# Side-chain chemistry at a helical site on nicotinamide-nucleotide amidase

The site considered here, on nicotinamide-nucleotide amidase from Pseudomonadota, poses a problem of mixed chemistry. Its helices present small alanines and greasy leucines close beside acidic side chains, so a binder has to cover nonpolar surface while accommodating charges that prefer water or a polar partner. The starting design, an 86-residue minibinder, meets this surface with two helices.

Target sequence: MADDALIALAAEVGASLKQRGWMLALAESCTGGGIAEAITAVPGSSAWFDRGFVTYSNASKIDMLGVQSETLDAHGAVSREVVLQMAQGALRNSQAQVSIAVSGIAGPDGGTPEKPVGTVWLAWAVEDGEMLSECHRFDGSRREVRYQSALVALERLLAVLR

Starting binder sequence: RRTFKINLDDLSPSERIAFLLLIRRAADYGSGDNVDVTVEVSDDGDGDENITIVIDFNDGDDDARDFIEAFIRYLDFLERRAKARQ

A model of the two together, with the target as the first chain:
């Protein structure tokens, strides 16, 4: 069940997108569909939510979103370069005017000294517009890292849409 | 009209982030729509900070309804959980 804080943010995202007549697409990796769950818990979200891609493997990032294998080889899945390609891929493969992409290391394993557990890259892309990306190091358990990623993804989208 | 009293010390770090983000968003609605949200910070004299949230929502504003209803459920959950721990 989606958390009510996430649902509240998703509802505000929906109101903003409806005002623009825009649709949203998602590219989720470490969040595993948690952002889509929050969005679809808002009644009437089909008016502003187009689709979500859960691209948990590197192969799915390539196959579904067109992430380049060379980029994955050079930078890893949890990187600015990959998450920007994920956001662009979500736009190209949808009817959306804006996208969110999330790729990170929720833990408890999988971190490195350069990318410790809790490292999450996020991207926001607007059709024919700017792309933004942020890197966060979230504290807490796997569940808390995923939760904080979803909160930031939705909240920062509101800033992009303002 | 709904009133909630939330002690930040009862919240985990991720819950504090969510709570403060929602408070900021709720404050935007208090600027003239059919929704008034008042947030007060109080100190009960021993260093415990409490945040009182008063929400006055006119059910005729469809644009705000989904957000406010989810926000109320969230605050209600936090308040009930805090009372259960006492």
């Amino acid at each position: 069940m989606a958390d009510d804080a996430l649902i509240a943010l998703a509802a505000e995202v929906g109101a903003s997108l409806k005002q623009r007549g825009w649709m949203l697409a998602l590219a989720e990796s470490c969040t595993g569909g948690g952002i889509a769950e929050a969005i679809t818990a808002v009644p009437g979200s089909s008016a502003w939510f187009d689709r979500g891609f859960v691209t948990y493997s590197n192969a799915s990032k390539i196959d579904m979103l067109g992430v380049q294998s060379e980029t994955l080889d050079a930078h890893g899945a949890v990187s600015r370069e990959v998450v920007l390609q994920m956001a662009q891929g979500a736009l190209r493969n949808s009817q959306a005017q804006v996208s969110i992409a999330v790729s990170g290391i929720a833990g408890p394993d999988g971190g490195t000294p350069e990318k410790p557990v809790g490292t999450v890259w996020l991207a926001w892309a607007v059709e024919d517009g700017e792309m933004l990306s942020e890197c966060h190091r979230f504290d807490g358990s796997r569940r808390e890292v995923r939760y904080q990623s979803a909160l930031v993804a939705l909240e920062r989208l509101l800033a992009v849409l303002r | 009209r709904r009133t909630f009293k939330i002690n930040l010390d009862d919240l985990s770090p991720s819950e504090r982030i969510a709570f403060l983000l929602l408070i900021r968003r709720a404050a935007d609605y208090g600027s003239g729509d059919n929704v008034d949200v008042t947030v007060e910070v109080s100190d009960d004299g021993d260093g415990d900070e409490n945040i009182t949230i008063v929400i006055d929502f006119n059910d005729g504003d469809d644009d705000a309804r989904d957000f406010i209803e989810a926000f109320i459920r969230y605050l209600d959950f936090l308040e009930r959980r805090a009372k259960a721990r006492q």

Structures and outcomes alike are computed rather than measured, with each change in binding reflecting how a predictive model judges the interface. Each candidate carries one mutation and is compared with the parent sequence, the best design up to that point.

## 1. Binder position 70

Arginine in place of Ala70 is predicted to diminish binding sharply. In the binder's second helix, the alanine rests against the target's Ile7 and Ala8, whereas the arginine variant cannot be placed reliably. A space suited to a methyl group probably cannot take a long, charged chain. Ala70 stays.

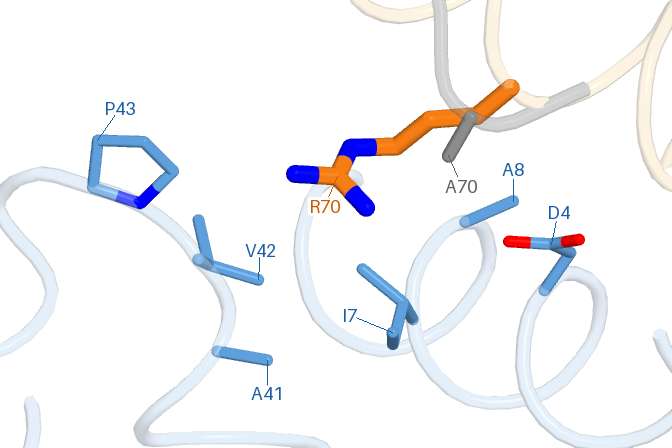
Arginine in place of Ala70 near the target's Asp4, Ile7 and Ala8, with the old side chain gray, the new one orange and target residues blue. These views use one predicted model apiece and draw its polar contacts as dashes; the text counts only contacts that most of the models share.

## 2. Binder position 12

With threonine in place of Ser12, the modelled interaction gets stronger. This loop residue only grazes the target's Glu144, both before and after gaining a methyl group, so the contacts do not explain the improvement. Thr12 enters the parent sequence.

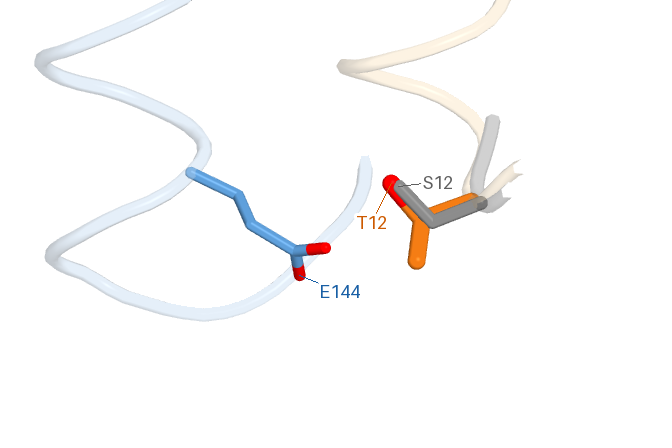
Threonine in place of Ser12, shown with the target's Glu144.

## 3. Binder position 73

Histidine in place of Arg73 scores far below the parent sequence. The arginine reaches from the second helix to lie against the target's Asp4 and form a salt bridge with it. Histidine is shorter and mostly uncharged at neutral pH, which may be why no dependable binding arrangement emerges. The mutation is dropped.

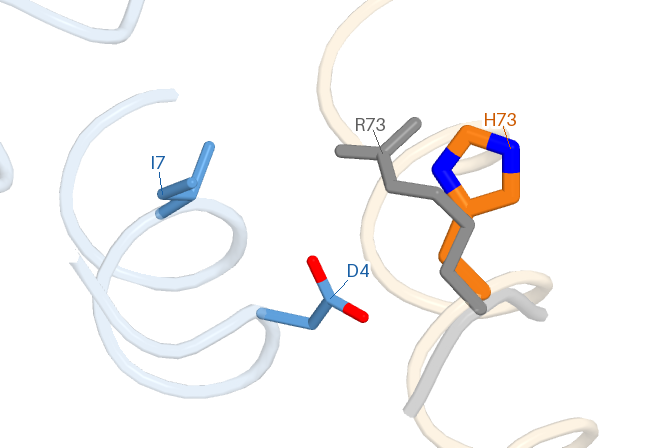
Histidine in place of Arg73, with the target's Asp4 and Ile7.

## 4. Binder position 67

Isoleucine in place of Phe67 is computed to be highly unfavorable. The phenylalanine, on the second helix, covers the target's Ala8 and, in the starting design, also touches Glu12. With isoleucine the placement of the binder becomes uncertain, suggesting that a branched nonpolar chain cannot stand in for a broad, flat ring. Phe67 is retained.

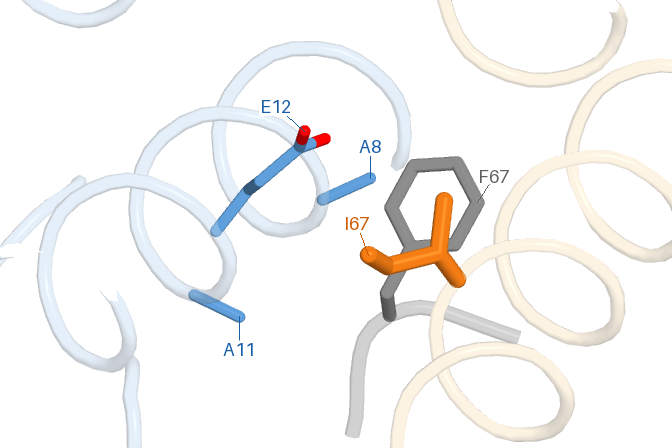
Isoleucine in place of Phe67 beside the target's Ala8, Ala11 and Glu12.

## 5. Binder position 73

The modelled interaction gets much weaker with glutamine in place of Arg73. Glutamine can donate hydrogen bonds but has no charge to pair with the target's Asp4, and, like histidine, it leaves the complex poorly defined. Together these candidates suggest that arginine's charge, reach or both matter here, and the parent sequence keeps it.

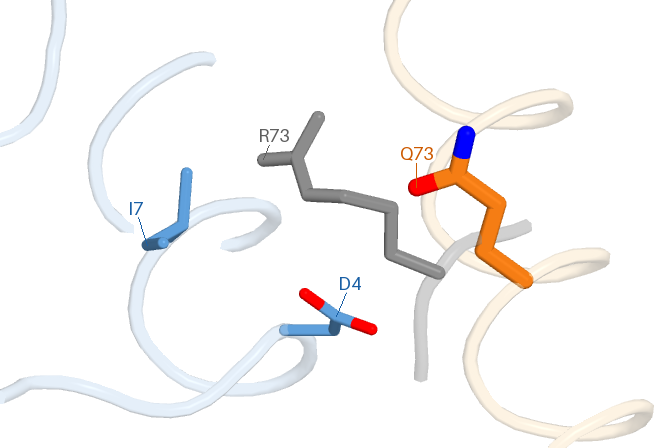
Glutamine in place of Arg73, with the target's Asp4 and Ile7.

## 6. Binder position 25

Isoleucine in place of Arg25 is predicted to boost binding greatly. The arginine, on the first helix, forms a salt bridge with the target's Glu12 and touches Leu158, but it also sits near the like-charged Arg162. Isoleucine nestles against Glu12 and Leu158 without any charge. Relief of repulsion and a better nonpolar fit plausibly outweigh both the lost salt bridge and a lost contact between the binder's Ile17 and the target's Gln148. Ile25 is carried forward alongside Thr12.

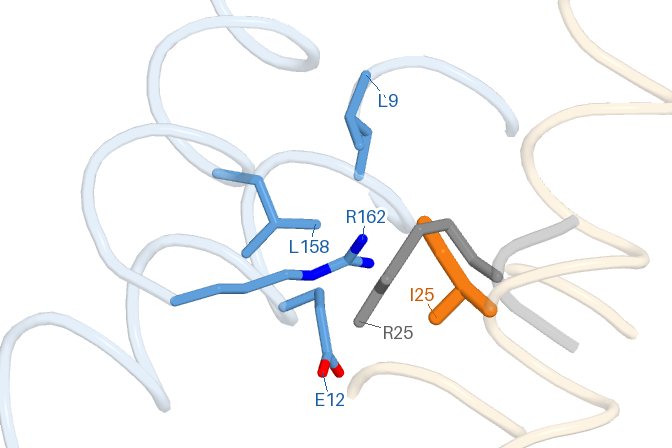
Isoleucine in place of Arg25 among the target's Leu9, Glu12, Leu158 and Arg162.

## 7. Binder position 29

The candidate with histidine in place of Tyr29 scores above the parent sequence. Both residues, a turn along the first helix from Ile25, lean against the target's Glu12 and hydrogen-bond to it. The smaller ring may suit the spot better, but the unchanged contacts offer no clear reason. His29 joins the parent sequence.

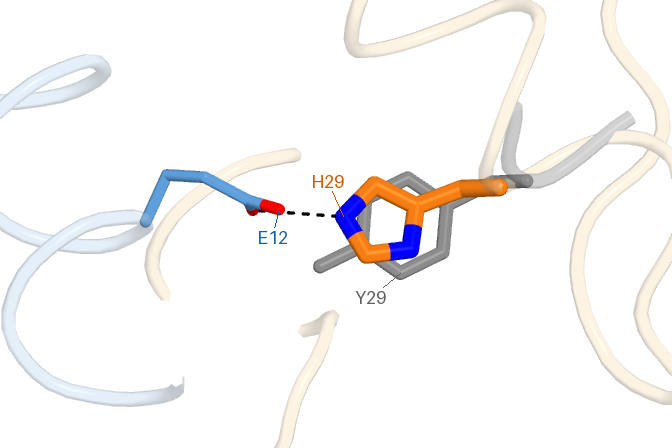
Histidine in place of Tyr29, facing the target's Glu12.

## 8. Binder position 67

Arginine in place of Phe67 makes the modelled interaction far weaker. The ring's contact with the target's Ala8 gives way to a complex with no trustworthy geometry. Although the target's acidic Glu12 is nearby, a flexible, charged chain seems a poor cover for an alanine methyl group. The mutation is discarded.

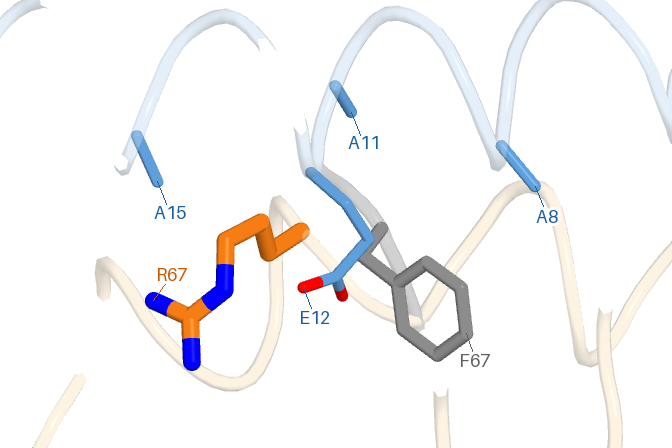
Arginine in place of Phe67, with the target's Ala8, Ala11, Glu12 and Ala15.

## 9. Binder position 74

Isoleucine in place of Tyr74 is predicted to diminish binding severely. From the second helix, the tyrosine lies across the target's Asp4 and Ala5, while the isoleucine variant finds no convincing position. A shorter, branched chain probably cannot span the same surface, so Tyr74 remains.

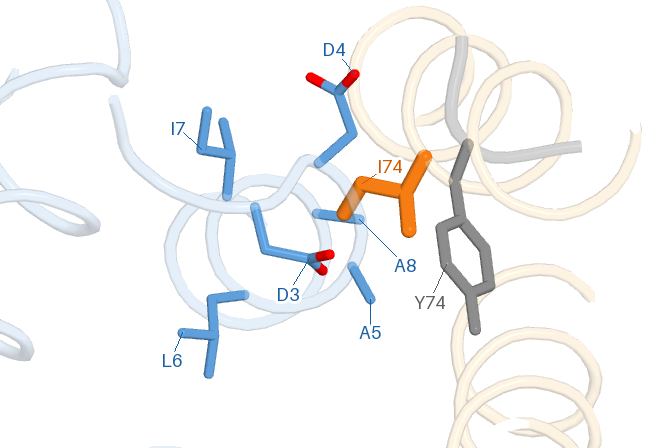
Isoleucine in place of Tyr74, with the variant laid onto the earlier design's pose beside target residues Asp3 to Ala8.

## 10. Binder position 29

Alanine in place of His29 is computed to be unfavorable. The hydrogen bond and close fit with the target's Glu12 disappear, and the alanine makes no lasting contact of its own. The binder's Phe77 newly touches the target's Met1 and Ala2, apparently without compensating. This position seems to need enough length to reach the glutamate, and His29 is kept.

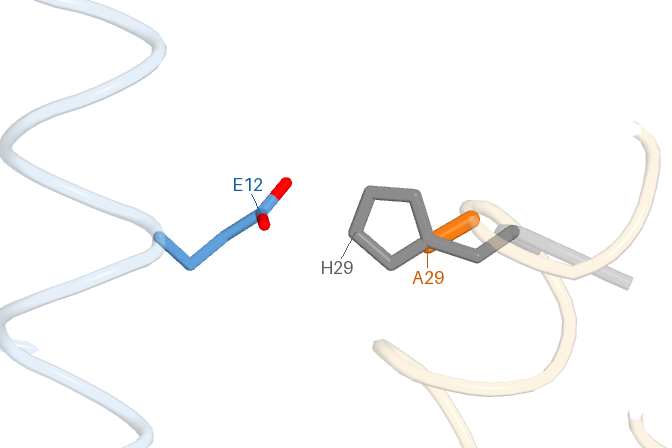
Alanine in place of His29, shown with the target's Glu12.

## 11. Binder position 21

Isoleucine in place of Leu21 scores about level with the parent sequence. Either isomer extends from the first helix to meet the target's Leu9 and Glu155, so the exact branching appears to matter little. The binder's Asp66 loses touch with the target's Val42 at no evident cost. With nothing gained, Leu21 stays.

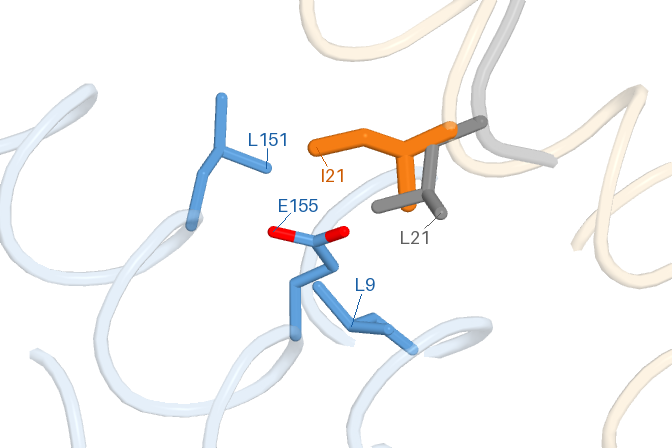
Isoleucine in place of Leu21, with the target's Leu9, Leu151 and Glu155.

## 12. Binder position 74

Phenylalanine in place of Tyr74 leaves predicted binding essentially unchanged. The ring still covers the target's Asp4 and Ala5 and now reaches Ala2. Elsewhere, the binder's Phe77 gains the target's Met1 and Ala2, while the binder's Arg24 loses both its salt bridge to the target's Glu155 and its proximity to Arg162. Read with the isoleucine candidate, this suggests that the ring matters and the hydroxyl is dispensable. The parent sequence keeps tyrosine.

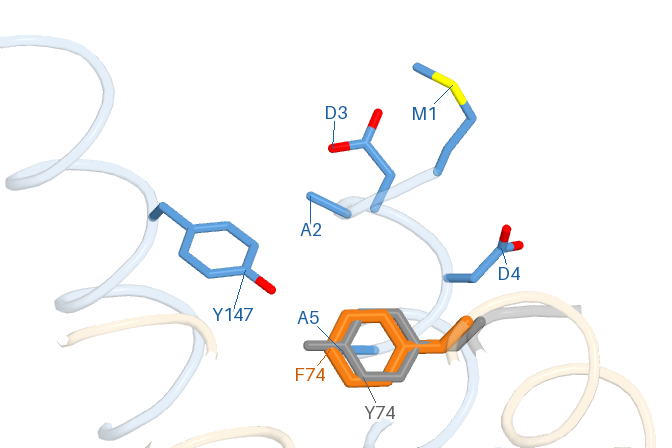
Phenylalanine in place of Tyr74, with target residues Met1 to Ala5 and Tyr147.

## 13. Binder position 29

With arginine in place of His29, the modelled interaction holds steady. The side chain still lies against the target's Glu12, exchanging a hydrogen bond for a salt bridge. A polar partner for this glutamate seems useful, but a full positive charge brings no evident advantage over histidine, which stays.

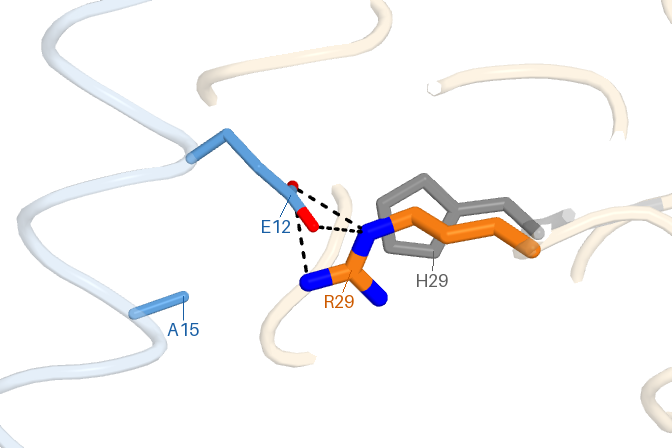
Arginine in place of His29 near the target's Glu12 and Ala15.

## 14. Binder position 18

Serine in place of Ala18 scores below the parent sequence. Both residues sit in the first helix against the target's Leu151, a nonpolar neighbor that cannot satisfy a hydroxyl. Contacts also lapse between the binder's Ser14 and the target's Tyr147 and between the binder's His29 and the target's Glu12, as does the salt bridge from the binder's Arg24 to the target's Glu155. The added polarity may unsettle the whole helix, and the mutation is not adopted.

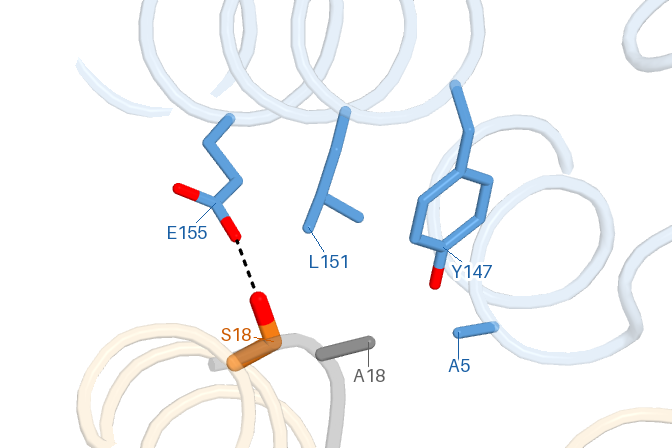
Serine in place of Ala18 among the target's Ala5, Tyr147, Leu151 and Glu155.

## 15. Binder position 66

Asparagine in place of Asp66 is computed to be neutral. This second-helix position keeps its contact with the target's Val42, and the amide adds contact with Pro43 and a hydrogen bond to its backbone. The binder's Asp63 also meets the target's Ala15 and forms a salt bridge with Lys18. However, the binder's Arg24 parts from the target's Glu155 and Arg162, and the binder's His29 fits less closely against the target's Glu12. Gains and losses may cancel, and Asp66 is retained.

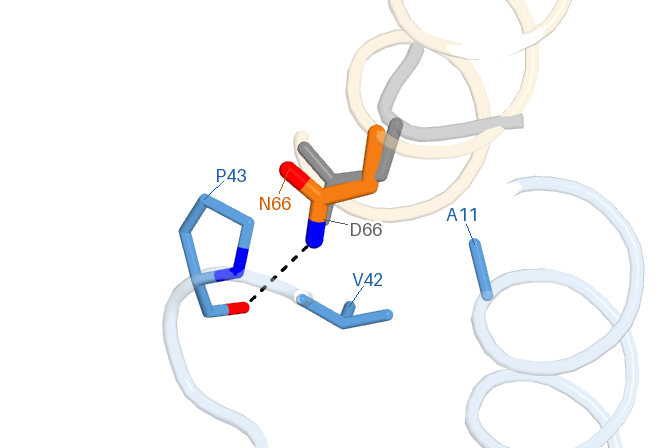
Asparagine in place of Asp66, with the target's Ala11, Val42 and Pro43.

## 16. Binder position 67

The modelled interaction gets weaker with tyrosine in place of Phe67. The ring still covers the target's Ala8, which may explain why the setback is milder than with isoleucine or arginine. The binder's Asp28 gains a salt bridge to the target's Arg162, while the binder's Asp66 loses contact with the target's Val42. The hydroxyl may be awkward to accommodate, although the contacts do not establish this. Phe67 stays.

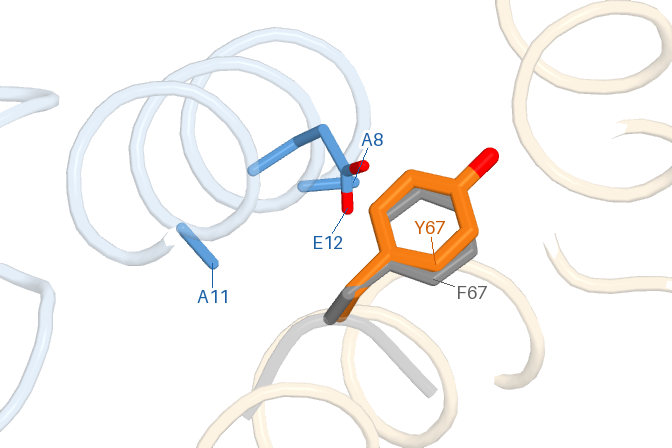
Tyrosine in place of Phe67 beside the target's Ala8, Ala11 and Glu12.

## What the target asks of a binder

The best design is candidate 7, which combines Thr12, Ile25 and His29. It scores far above the starting design, and its interface is predicted with confidence.

Final binder sequence: RRTFKINLDDLTPSERIAFLLLIRIAADHGSGDNVDVTVEVSDDGDGDENITIVIDFNDGDDDARDFIEAFIRYLDFLERRAKARQ

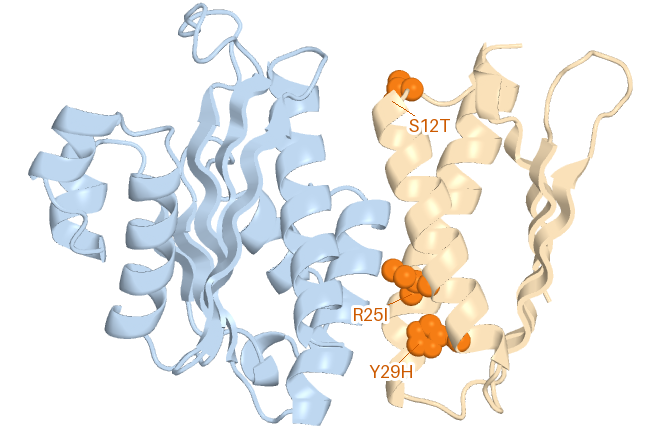
The whole final complex, with the target pale blue, the binder pale orange and the side chains that differ from the start as orange spheres.

On the binder's first helix, the predictions favor a small nonpolar residue at position 18 against the target's Leu151, leucine or isoleucine at 21, and isoleucine at 25, near the target's Glu12 and Arg162. Position 29 does best with histidine or arginine reaching that same glutamate. The binder's Ser14 and Leu22 also contribute contacts but are untested, and threonine is preferred to serine at loop position 12 for no clear reason.

On the second helix, the predictions favor phenylalanine at 67 and alanine at 70 over the target's Ala8, arginine at 73 paired with the target's Asp4, and an aromatic ring at 74 across Asp4 and Ala5. Position 66 accepts aspartate or asparagine.

They disfavor arginine at 25, 67 or 70, isoleucine instead of the rings at 67 or 74, an added hydroxyl at 18 or 67, alanine at 29, and histidine or glutamine at 73. Overall, the modelled site rewards close nonpolar cover, with positive charge where it meets an acid without also approaching a like charge.